Mutational analysis of a minibinder against a DUF6378 domain-containing protein

The target was a DUF6378 domain-containing protein, with the sequence: MSTQDNSNVQDAGKLASEVGEVIANRNGTHGDPIENHDHIADLWNAYLGVRSGSNNGNSRVLRRPLRGDEVADMMILLKLSRKHVGGMDTDHYRDSIGYAAIASLYVPEGHDNAAEAQE

The starting minibinder had the sequence: SLERARRKLLPIMMKIMGALMGEEEVDVDEVEEEVEEVLEEAEEEGEDVDELAEHLSEAIEFLRSQ

Backbone model:
């Protein structure tokens, strides 16, 4: 039973590792994930009329232009919505982990909050 | 108010975005034709969709290069 008690931790870790392998193989089939997500952000910003400069005091959908990491964040929300509507499915979690990993690519070099979490 | 061409581009834009994410497969030639038709219509009606057209073209070119 003790080995079985540890299997849940190992199963969760295996899922994260599988996502990492998929991401590592992605460059050969889908291009740079930052570039993809930046293109999507550009499309949304153009469609919504959101510009980097101050527009005015009028109501706007967004206070500032979307970034590519925020596109990935919205995809995680979509996967959670699909889970809520369509039920539990491991693929929703795999996809969410993948988008979180993509979003993490936008963290500037040298920014790491792990030291603050240590107390 | 929303412009007609902009509203017609939204479903096409959604296909392109899905393809960029690897969530959807699209016929890039067909999508490009759909975009060109709407943009031609926008020009005839004097609608300003230049920024969106530029980003759509860049995204389509990127999809082709994959």
């Amino acid at each position: 039973m003790s080995t079985q008690d540890n299997s849940n931790v190992q199963d969760a870790g295996k899922l994260a590792s599988e996502v990492g392998e998929v991401i590592a193989n992605r460059n050969g089939t889908h291009g740079d994930p930052i570039e993809n997500h930046d293109h999507i952000a550009d499309l949304w910003n153009a469609y919504l009329g959101v510009r980097s400069g101050s527009n005015n005091g009028n109501s706007r959908v967004l206070r500032r232009p979307l970034r590519g990491d925020e596109v990935a964040d919205m995809m995680i929300l979509l996967k959670l919505s699909r889970k809520h509507v369509g039920g539990m499915d491991t693929d929703h979690y795999r996809d969410s982990i993948g988008y979180a990993a993509i979003a993490s690519l936008y963290v500037p070099e040298g920014h790491d909050n792990a030291a603050e979490a240590q107390e | 108010s929303l412009e007609r061409a902009r509203r017609k581009l939204l479903p096409i834009m959604m296909k392109i975005m899905g393809a960029l994410m690897g969530e959807e497969e699209v016929d890039v030639d067909e999508v490009e034709e759909e975009v060109e038709e709407v943009l031609e219509e926008a020009e005839e009606e004097g609608e300003d969709v230049d920024e969106l057209a530029e980003h759509l073209s860049e995204a389509i070119e990127f999809l082709r290069s994959q």

All structures and effects on binding described here were computational predictions, not measurements.

In step 1, p.Leu10Val was introduced into the starting design, which served as the reference, and predicted binding declined. Leu10, in the binder's first helix, had rested against target Trp44 and Tyr47. Valine, one carbon shorter, reached only Tyr47. Binder Met21 gained a contact with target His37, but this apparently did not make up for leaving the tryptophan ring.

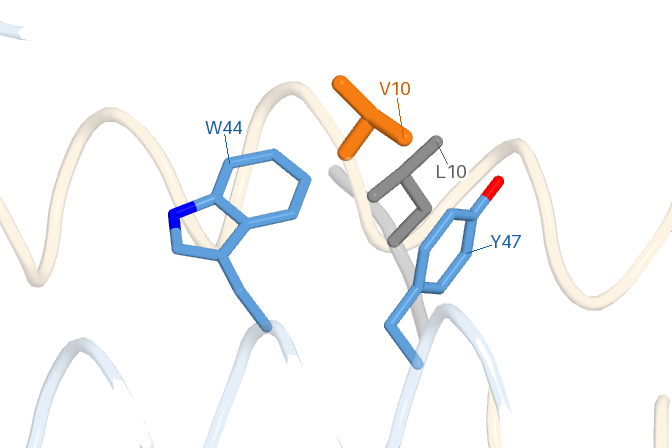
The p.Leu10Val site beside target Trp44 and Tyr47, with the old side chain in gray, the new one in orange and target residues in blue. Dashes in these pictures mark polar contacts in a single prediction; only those that persist from model to model count as bonds in the text.

In step 2, the p.Glu23Trp/p.Glu51Lys variant looked like a far worse binder than the reference in the prediction. Glu23, in a binder loop, had formed a salt bridge with target Lys79 and a hydrogen bond with Tyr99, while Glu51, in the third helix, had paired with target Arg51. The variant could not be placed reliably on the target. Tryptophan lacks the charge to pair with Lys79, and lysine might have repelled Arg51, but the two effects were not separated.

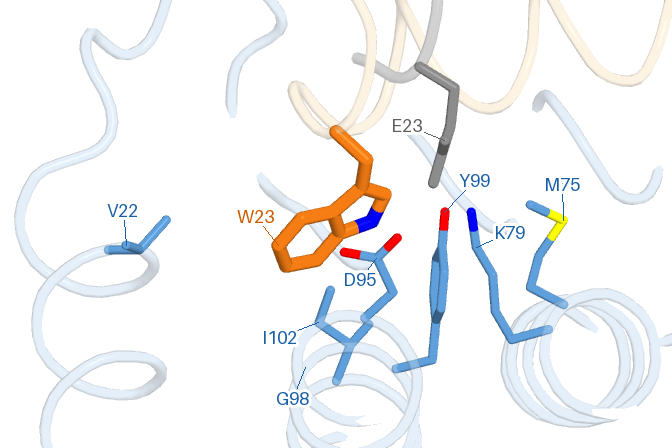
The p.Glu23Trp site with target Met75, Lys79, Asp95 and Tyr99.

In step 3, the modelled hold of p.His55Asn/p.Ala59Leu on the target was much looser than that of the reference. Both positions lay in the binder's third helix, where His55 had leaned on target Asp42 and Ala59 had only grazed His39 and Leu43. No dependable arrangement of the complex emerged. Leucine may have been too large for the space at position 59, although asparagine could also have contributed.

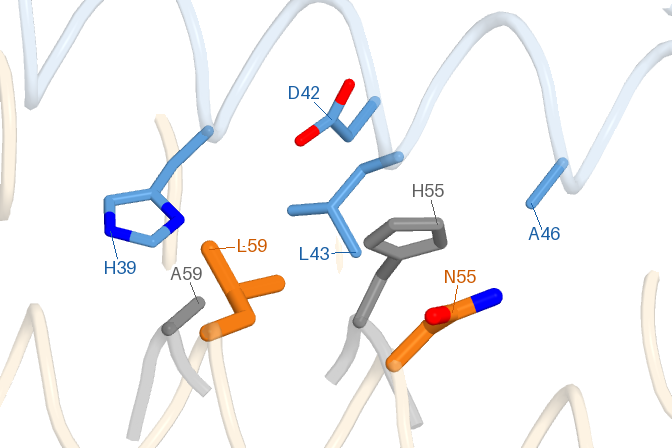
The p.His55Asn/p.Ala59Leu variant superimposed on the reference pose, with target His39, Asp42 and Leu43.

In step 4, the predicted outcome of p.Arg6His/p.Phe62Ile was a less stable complex. Arg6, in the binder's first helix, had lain against target Tyr47 and hydrogen-bonded to the backbone of Ala46 and Tyr47. Histidine instead bonded to Tyr47 and Arg51. In the third helix, Phe62 had covered target Glu35, Asn36 and His39, whereas isoleucine touched only His39. The binder also lost its Glu51 salt bridge and the hydrogen bond from the Leu20 backbone to target Asn36. Removing the broad aromatic ring was a plausible cause, though it was not tested alone.

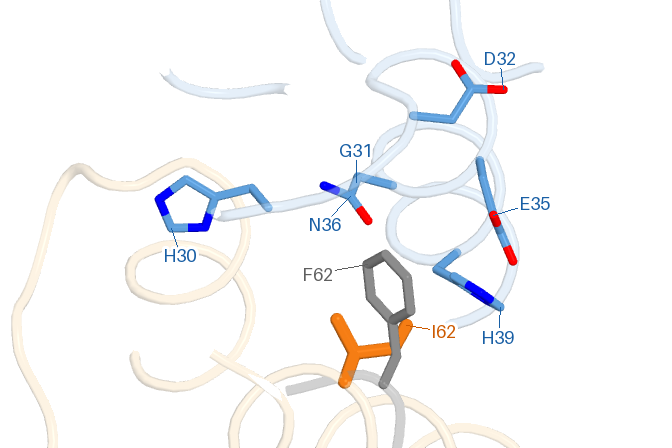
The p.Phe62Ile site with target Glu35, Asn36 and His39.

In step 5, incorporating p.Leu10Ile was predicted to reduce affinity. Like valine, isoleucine kept the contact with target Tyr47 but missed Trp44. Binder Met17 also left Trp44, although it gained target Met75. Because isoleucine and leucine are isomers, the result pointed to shape rather than size: a side chain that branches next to the backbone seemed unable to span both rings.

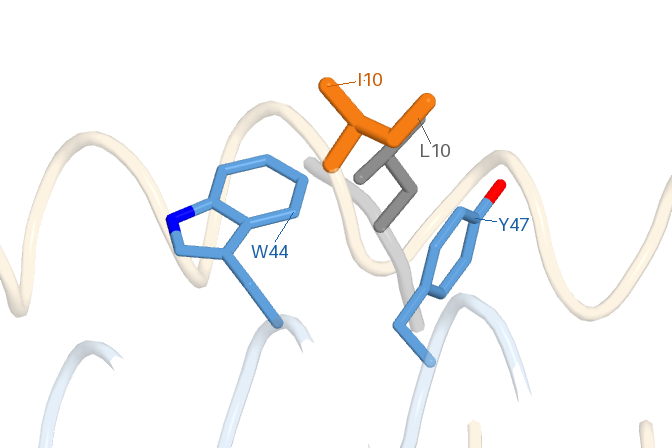
The p.Leu10Ile site with target Trp44 and Tyr47.

In step 6, when p.Glu23Leu/p.Leu56Arg was introduced, predicted binding fell sharply. Leucine at binder position 23 could not reproduce the glutamate's polar bonds to target Lys79 and Tyr99. Arginine put a charge where Leu56, in the third helix, had made a hydrophobic contact with target Leu43. The variant's position on the target was uncertain, and either mutation could have been responsible.

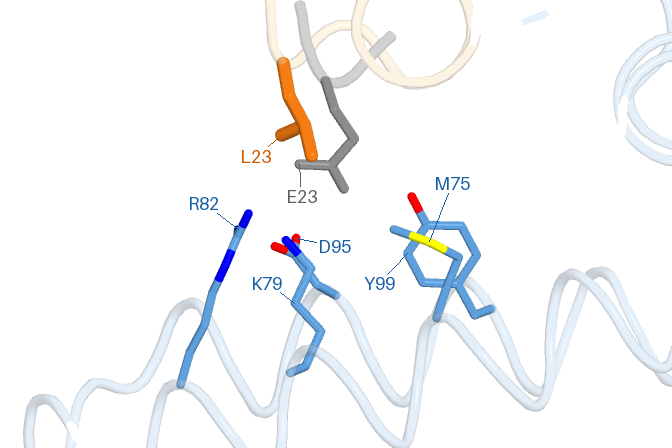
The p.Glu23Leu site, with the variant superimposed on the reference pose, near target Lys79 and Tyr99.

In step 7, the p.His55Ala variant looked like a better binder than the reference in the model. His55 had contacted only target Asp42, whereas alanine met both Asp42 and Leu43, and binder Ala59 now settled against Leu43 too. The small, helix-favoring residue probably let the third helix sit closer. The gain came even though binder Glu51 exchanged its salt bridge with target Arg51 for simple packing, Arg6 lost its bond to target Ala46, and Met13 left target Trp44. This variant became the reference.

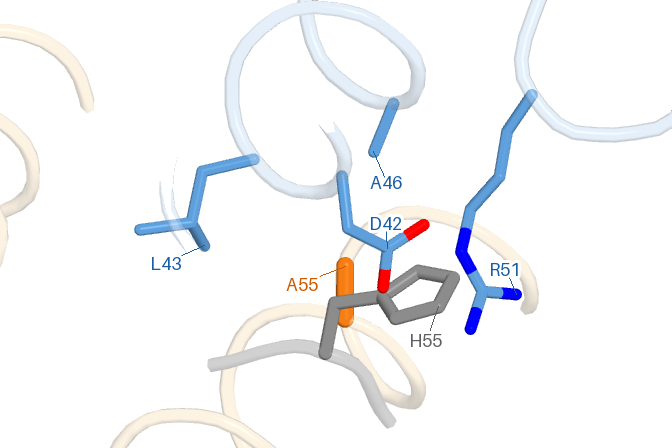
The p.His55Ala site with target Asp42, Leu43, Ala46 and Arg51.

In step 8, judged against the new reference, the predicted grip of p.Met21Tyr/p.Ala59His was far weaker. Met21, in the binder's first helix, had nestled against target Ile40 and Met75, and Ala59 against Leu43. The model gave no trustworthy placement for the variant. Both mutations brought rigid rings into sites held by flexible or small side chains, so crowding at either was possible.

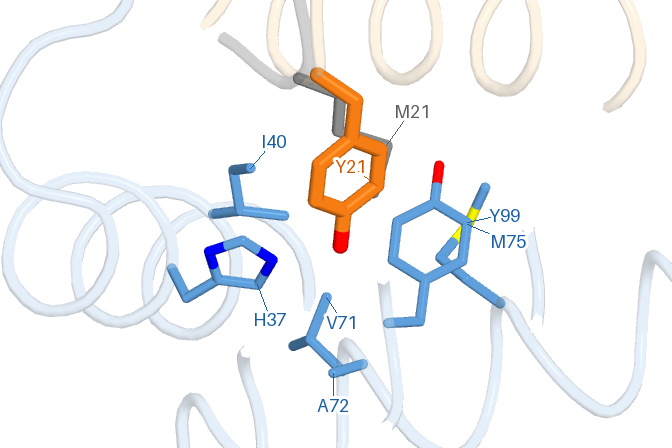
The p.Met21Tyr site with target His37, Ile40, Met75 and Tyr99.

In step 9, p.Ala59Val left the computed stability of the complex essentially unchanged. Valine retained target Leu43 and added His39, but binder Ala55 lost its contacts with target Asp42 and Leu43, and Glu23 lost its salt bridge to target Lys79. The extra bulk seemed to trade one set of contacts for another, and the mutation was not retained.

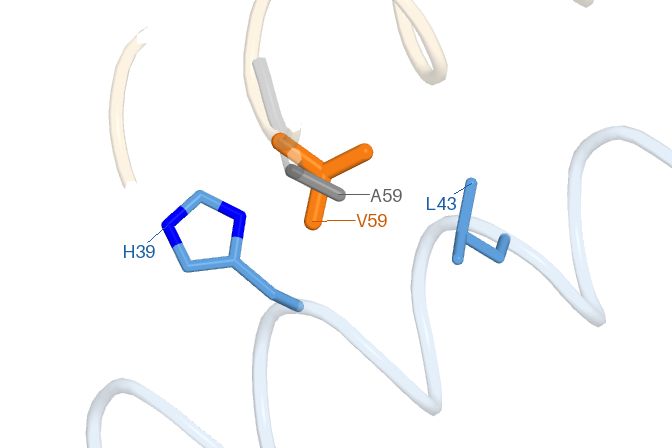
The p.Ala59Val site with target His39 and Leu43.

In step 10, incorporating p.Leu10Asn/p.Ala59Thr was expected to reduce affinity greatly. Asn10 hydrogen-bonded to target Tyr47 but gave up leucine's packing against Trp44 and Tyr47. Thr59 only brushed target His39 and Leu43, and binder Ala55 parted from target Asp42. Both mutations placed polar groups against largely hydrophobic surfaces. The earlier results at position 10 made asparagine a likely contributor, without excluding threonine.

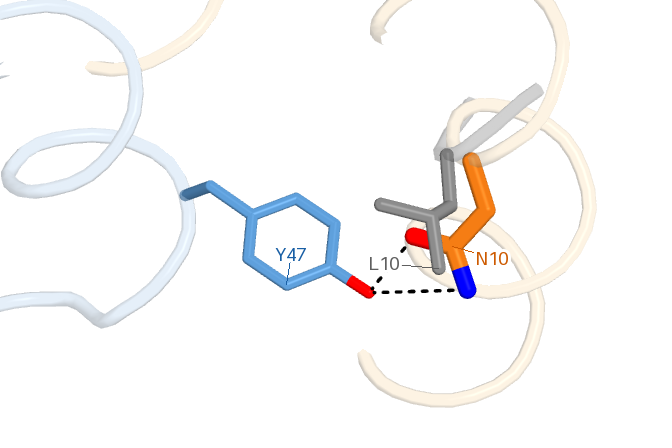
The p.Leu10Asn site beside target Tyr47, with the reference binder superimposed on the new pose.

In step 11, when p.Met13Arg was introduced, modelled binding declined steeply. Met13, in the binder's first helix, had lain against target Leu43 and Tyr47. No reliable pose was found with arginine, so its contacts were unknown. The likely explanation was the cost of burying a charged group on this hydrophobic patch.

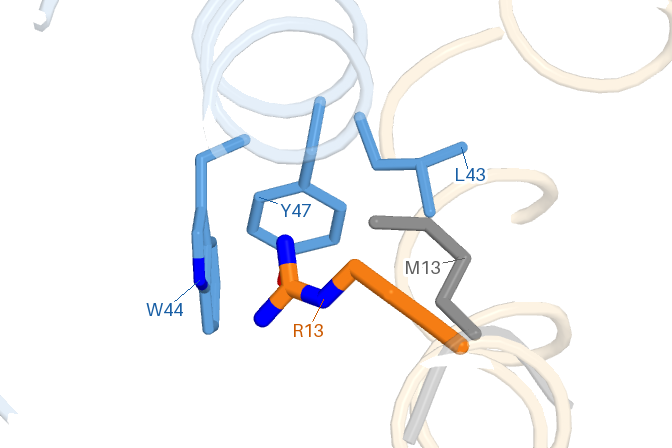
The p.Met13Arg variant superimposed on the reference pose, with target Leu43, Trp44 and Tyr47.

In step 12, the p.Gln66Glu variant was predicted to bind neither better nor worse than the reference. Gln66, the binder's last residue, had hydrogen-bonded to the backbone of target Gly31. Glutamate, which lacks the amide donor, only skimmed His30, Gly31 and Asn36. A bond at the chain end apparently counted for little, and the reference was kept.

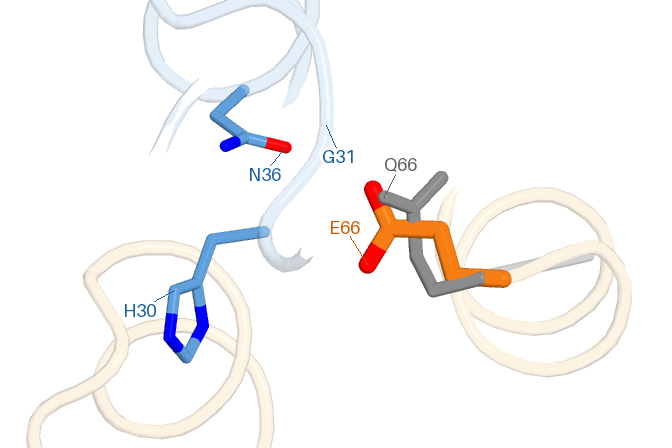
The p.Gln66Glu site with target His30, Gly31 and Asn36.

In step 13, the computed hold of p.Arg6Met/p.Met14Leu was about as firm as that of the reference. Met6 gave up arginine's hydrogen bond to the target Tyr47 backbone but lay along Tyr47, Val50 and Arg51. Leu14, also in the first helix, preserved methionine's contact with target Trp44. Binder Leu2 gained target Val50, while Glu51 and Ala55 each lost a contact. Added hydrophobic packing may have balanced the losses. Neither mutation was carried forward.

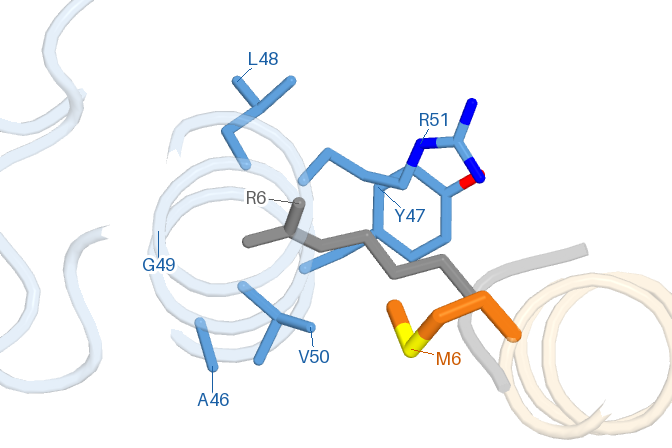
The p.Arg6Met site with target Tyr47, Val50 and Arg51.

In step 14, the predicted outcome of p.Leu20Val/p.Ala55Asp was a strongly destabilized complex. Leu20, in the binder's first helix, had contacted target Ile40, and Ala55 had sat against Asp42 and Leu43. The variant's pose remained unresolved. Aspartate would have brought a negative charge next to target Asp42, making repulsion a reasonable inference, but the share due to valine was unknown.

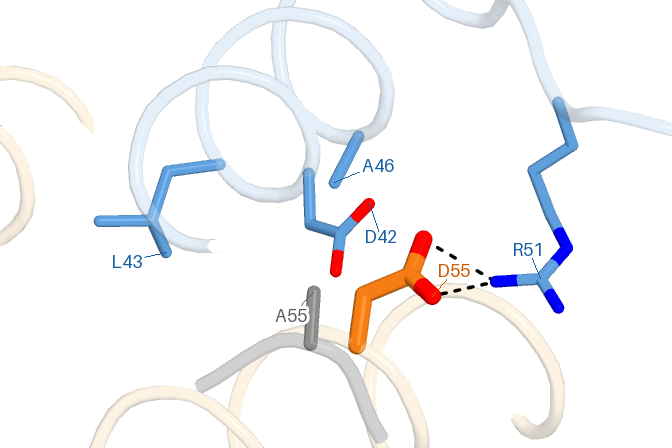
The p.Ala55Asp site with target Asp42, Leu43, Ala46 and Arg51.

In step 15, incorporating p.Leu20Asn was predicted to lower affinity substantially. Asparagine still touched target Ile40, and its backbone hydrogen-bonded to Asn36. Binder Met21 lost target Met75 and Ala59 lost Leu43, while Met13, Met17 and Leu52 gained contacts. These shifts did not explain so large a decline, although an amide partly buried against Ile40 may have been costly.

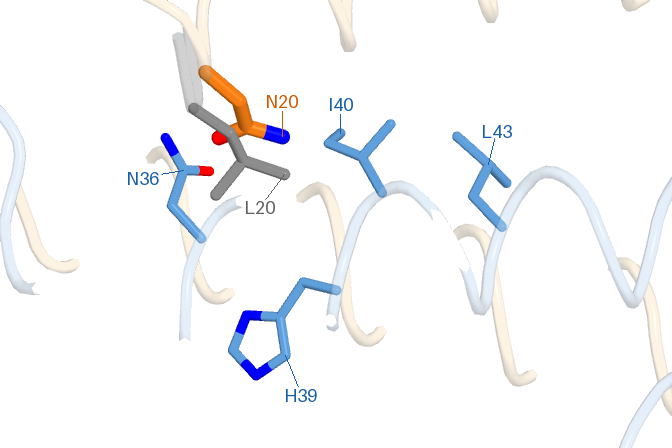
The p.Leu20Asn site with target Asn36, His39, Ile40 and Leu43.

In step 16, when p.Met17Gln/p.Met21Leu was introduced, predicted binding improved. Met17, in the binder's first helix, had touched target Ile40 and Trp44. Glutamine kept Ile40 and formed a hydrogen bond with Trp44, whose ring nitrogen can donate to an amide oxygen. Leu21 retained target Ile40 and Met75 and also reached His37 and Tyr99, and binder Met13 regained target Trp44. The new bond and the fuller packing could each have helped. Both mutations entered the reference.

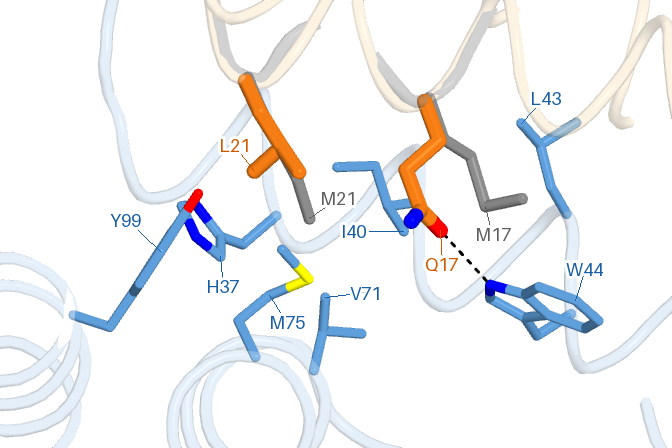
The p.Met17Gln/p.Met21Leu sites with target His37, Ile40, Trp44, Met75 and Tyr99.

In step 17, the p.Leu20Ser/p.Phe62His variant looked about equal to the reference in predicted binding. Ser20 still touched target Ile40 but lost the backbone bond to Asn36. His62 gave up target Glu35, stayed against Asn36 and His39, and hydrogen-bonded to Asn36, possibly in compensation. Binder Leu21 exchanged target Tyr99 for Asn36, and Ala55 and Ala59 each lost a contact. Position 20 thus accepted a small polar residue in this setting, so polarity alone seemed not to explain the asparagine result. The reference was unchanged.

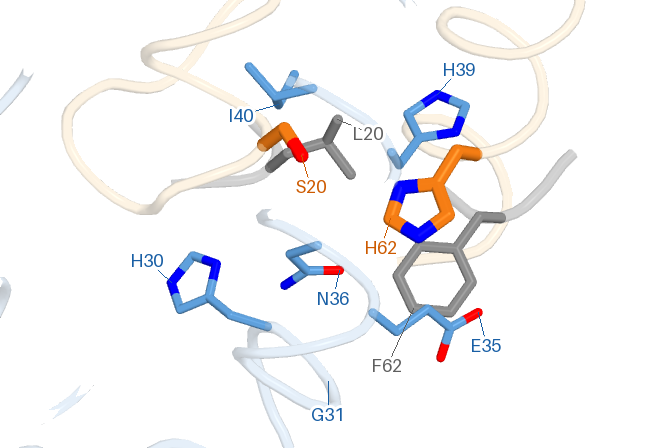
The p.Leu20Ser/p.Phe62His sites with target Glu35, Asn36, His39 and Ile40.

The best design overall was that of step 16, carrying p.Met17Gln/p.Met21Leu/p.His55Ala. It had a confidently modelled interface and was predicted to bind far better than the starting design. Its sequence was: SLERARRKLLPIMMKIQGALLGEEEVDVDEVEEEVEEVLEEAEEEGEDVDELAEALSEAIEFLRSQ

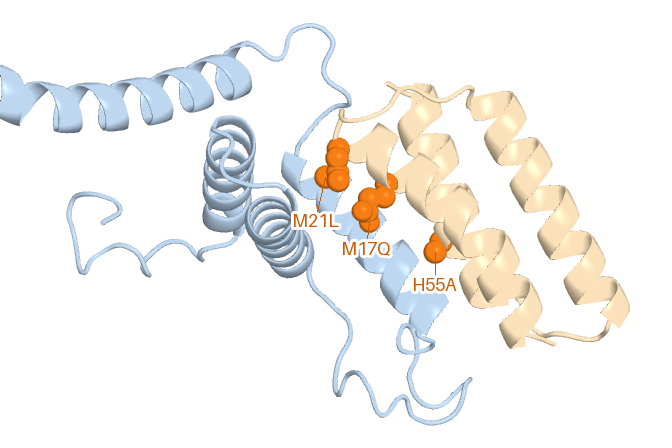
The final complex, with the target in pale blue, the binder in pale orange and side chains differing from the start as orange spheres.

Overall, the predictions favored hydrophobic coverage of target Ile40, Leu43, Trp44 and Tyr47 by the binder's first helix. This meant leucine at position 10 to span both aromatic rings, methionine at 13, methionine or possibly leucine at 14, and leucine at 20. Gln17 and Leu21 were favored as a pair, bonding to target Trp44 and filling the site between His37, Ile40, Met75 and Tyr99. The best design also retained Glu23 against target Lys79 and Tyr99, and glutamates near target Arg51.

On the third helix, the predictions favored alanine at 55 and a small nonpolar residue at 59, flanking Leu56 against target Leu43, with a flat ring at 62 over target Asn36 and His39. Positions 6 and 66 appeared more permissive. The clearest changes to avoid were valine or isoleucine at 10, arginine at 13 and asparagine at 20. Bulky residues at 21 or 59, a charge at 56, an acid at 55 and loss of Glu23 were also disfavored, but only on the evidence of double mutants.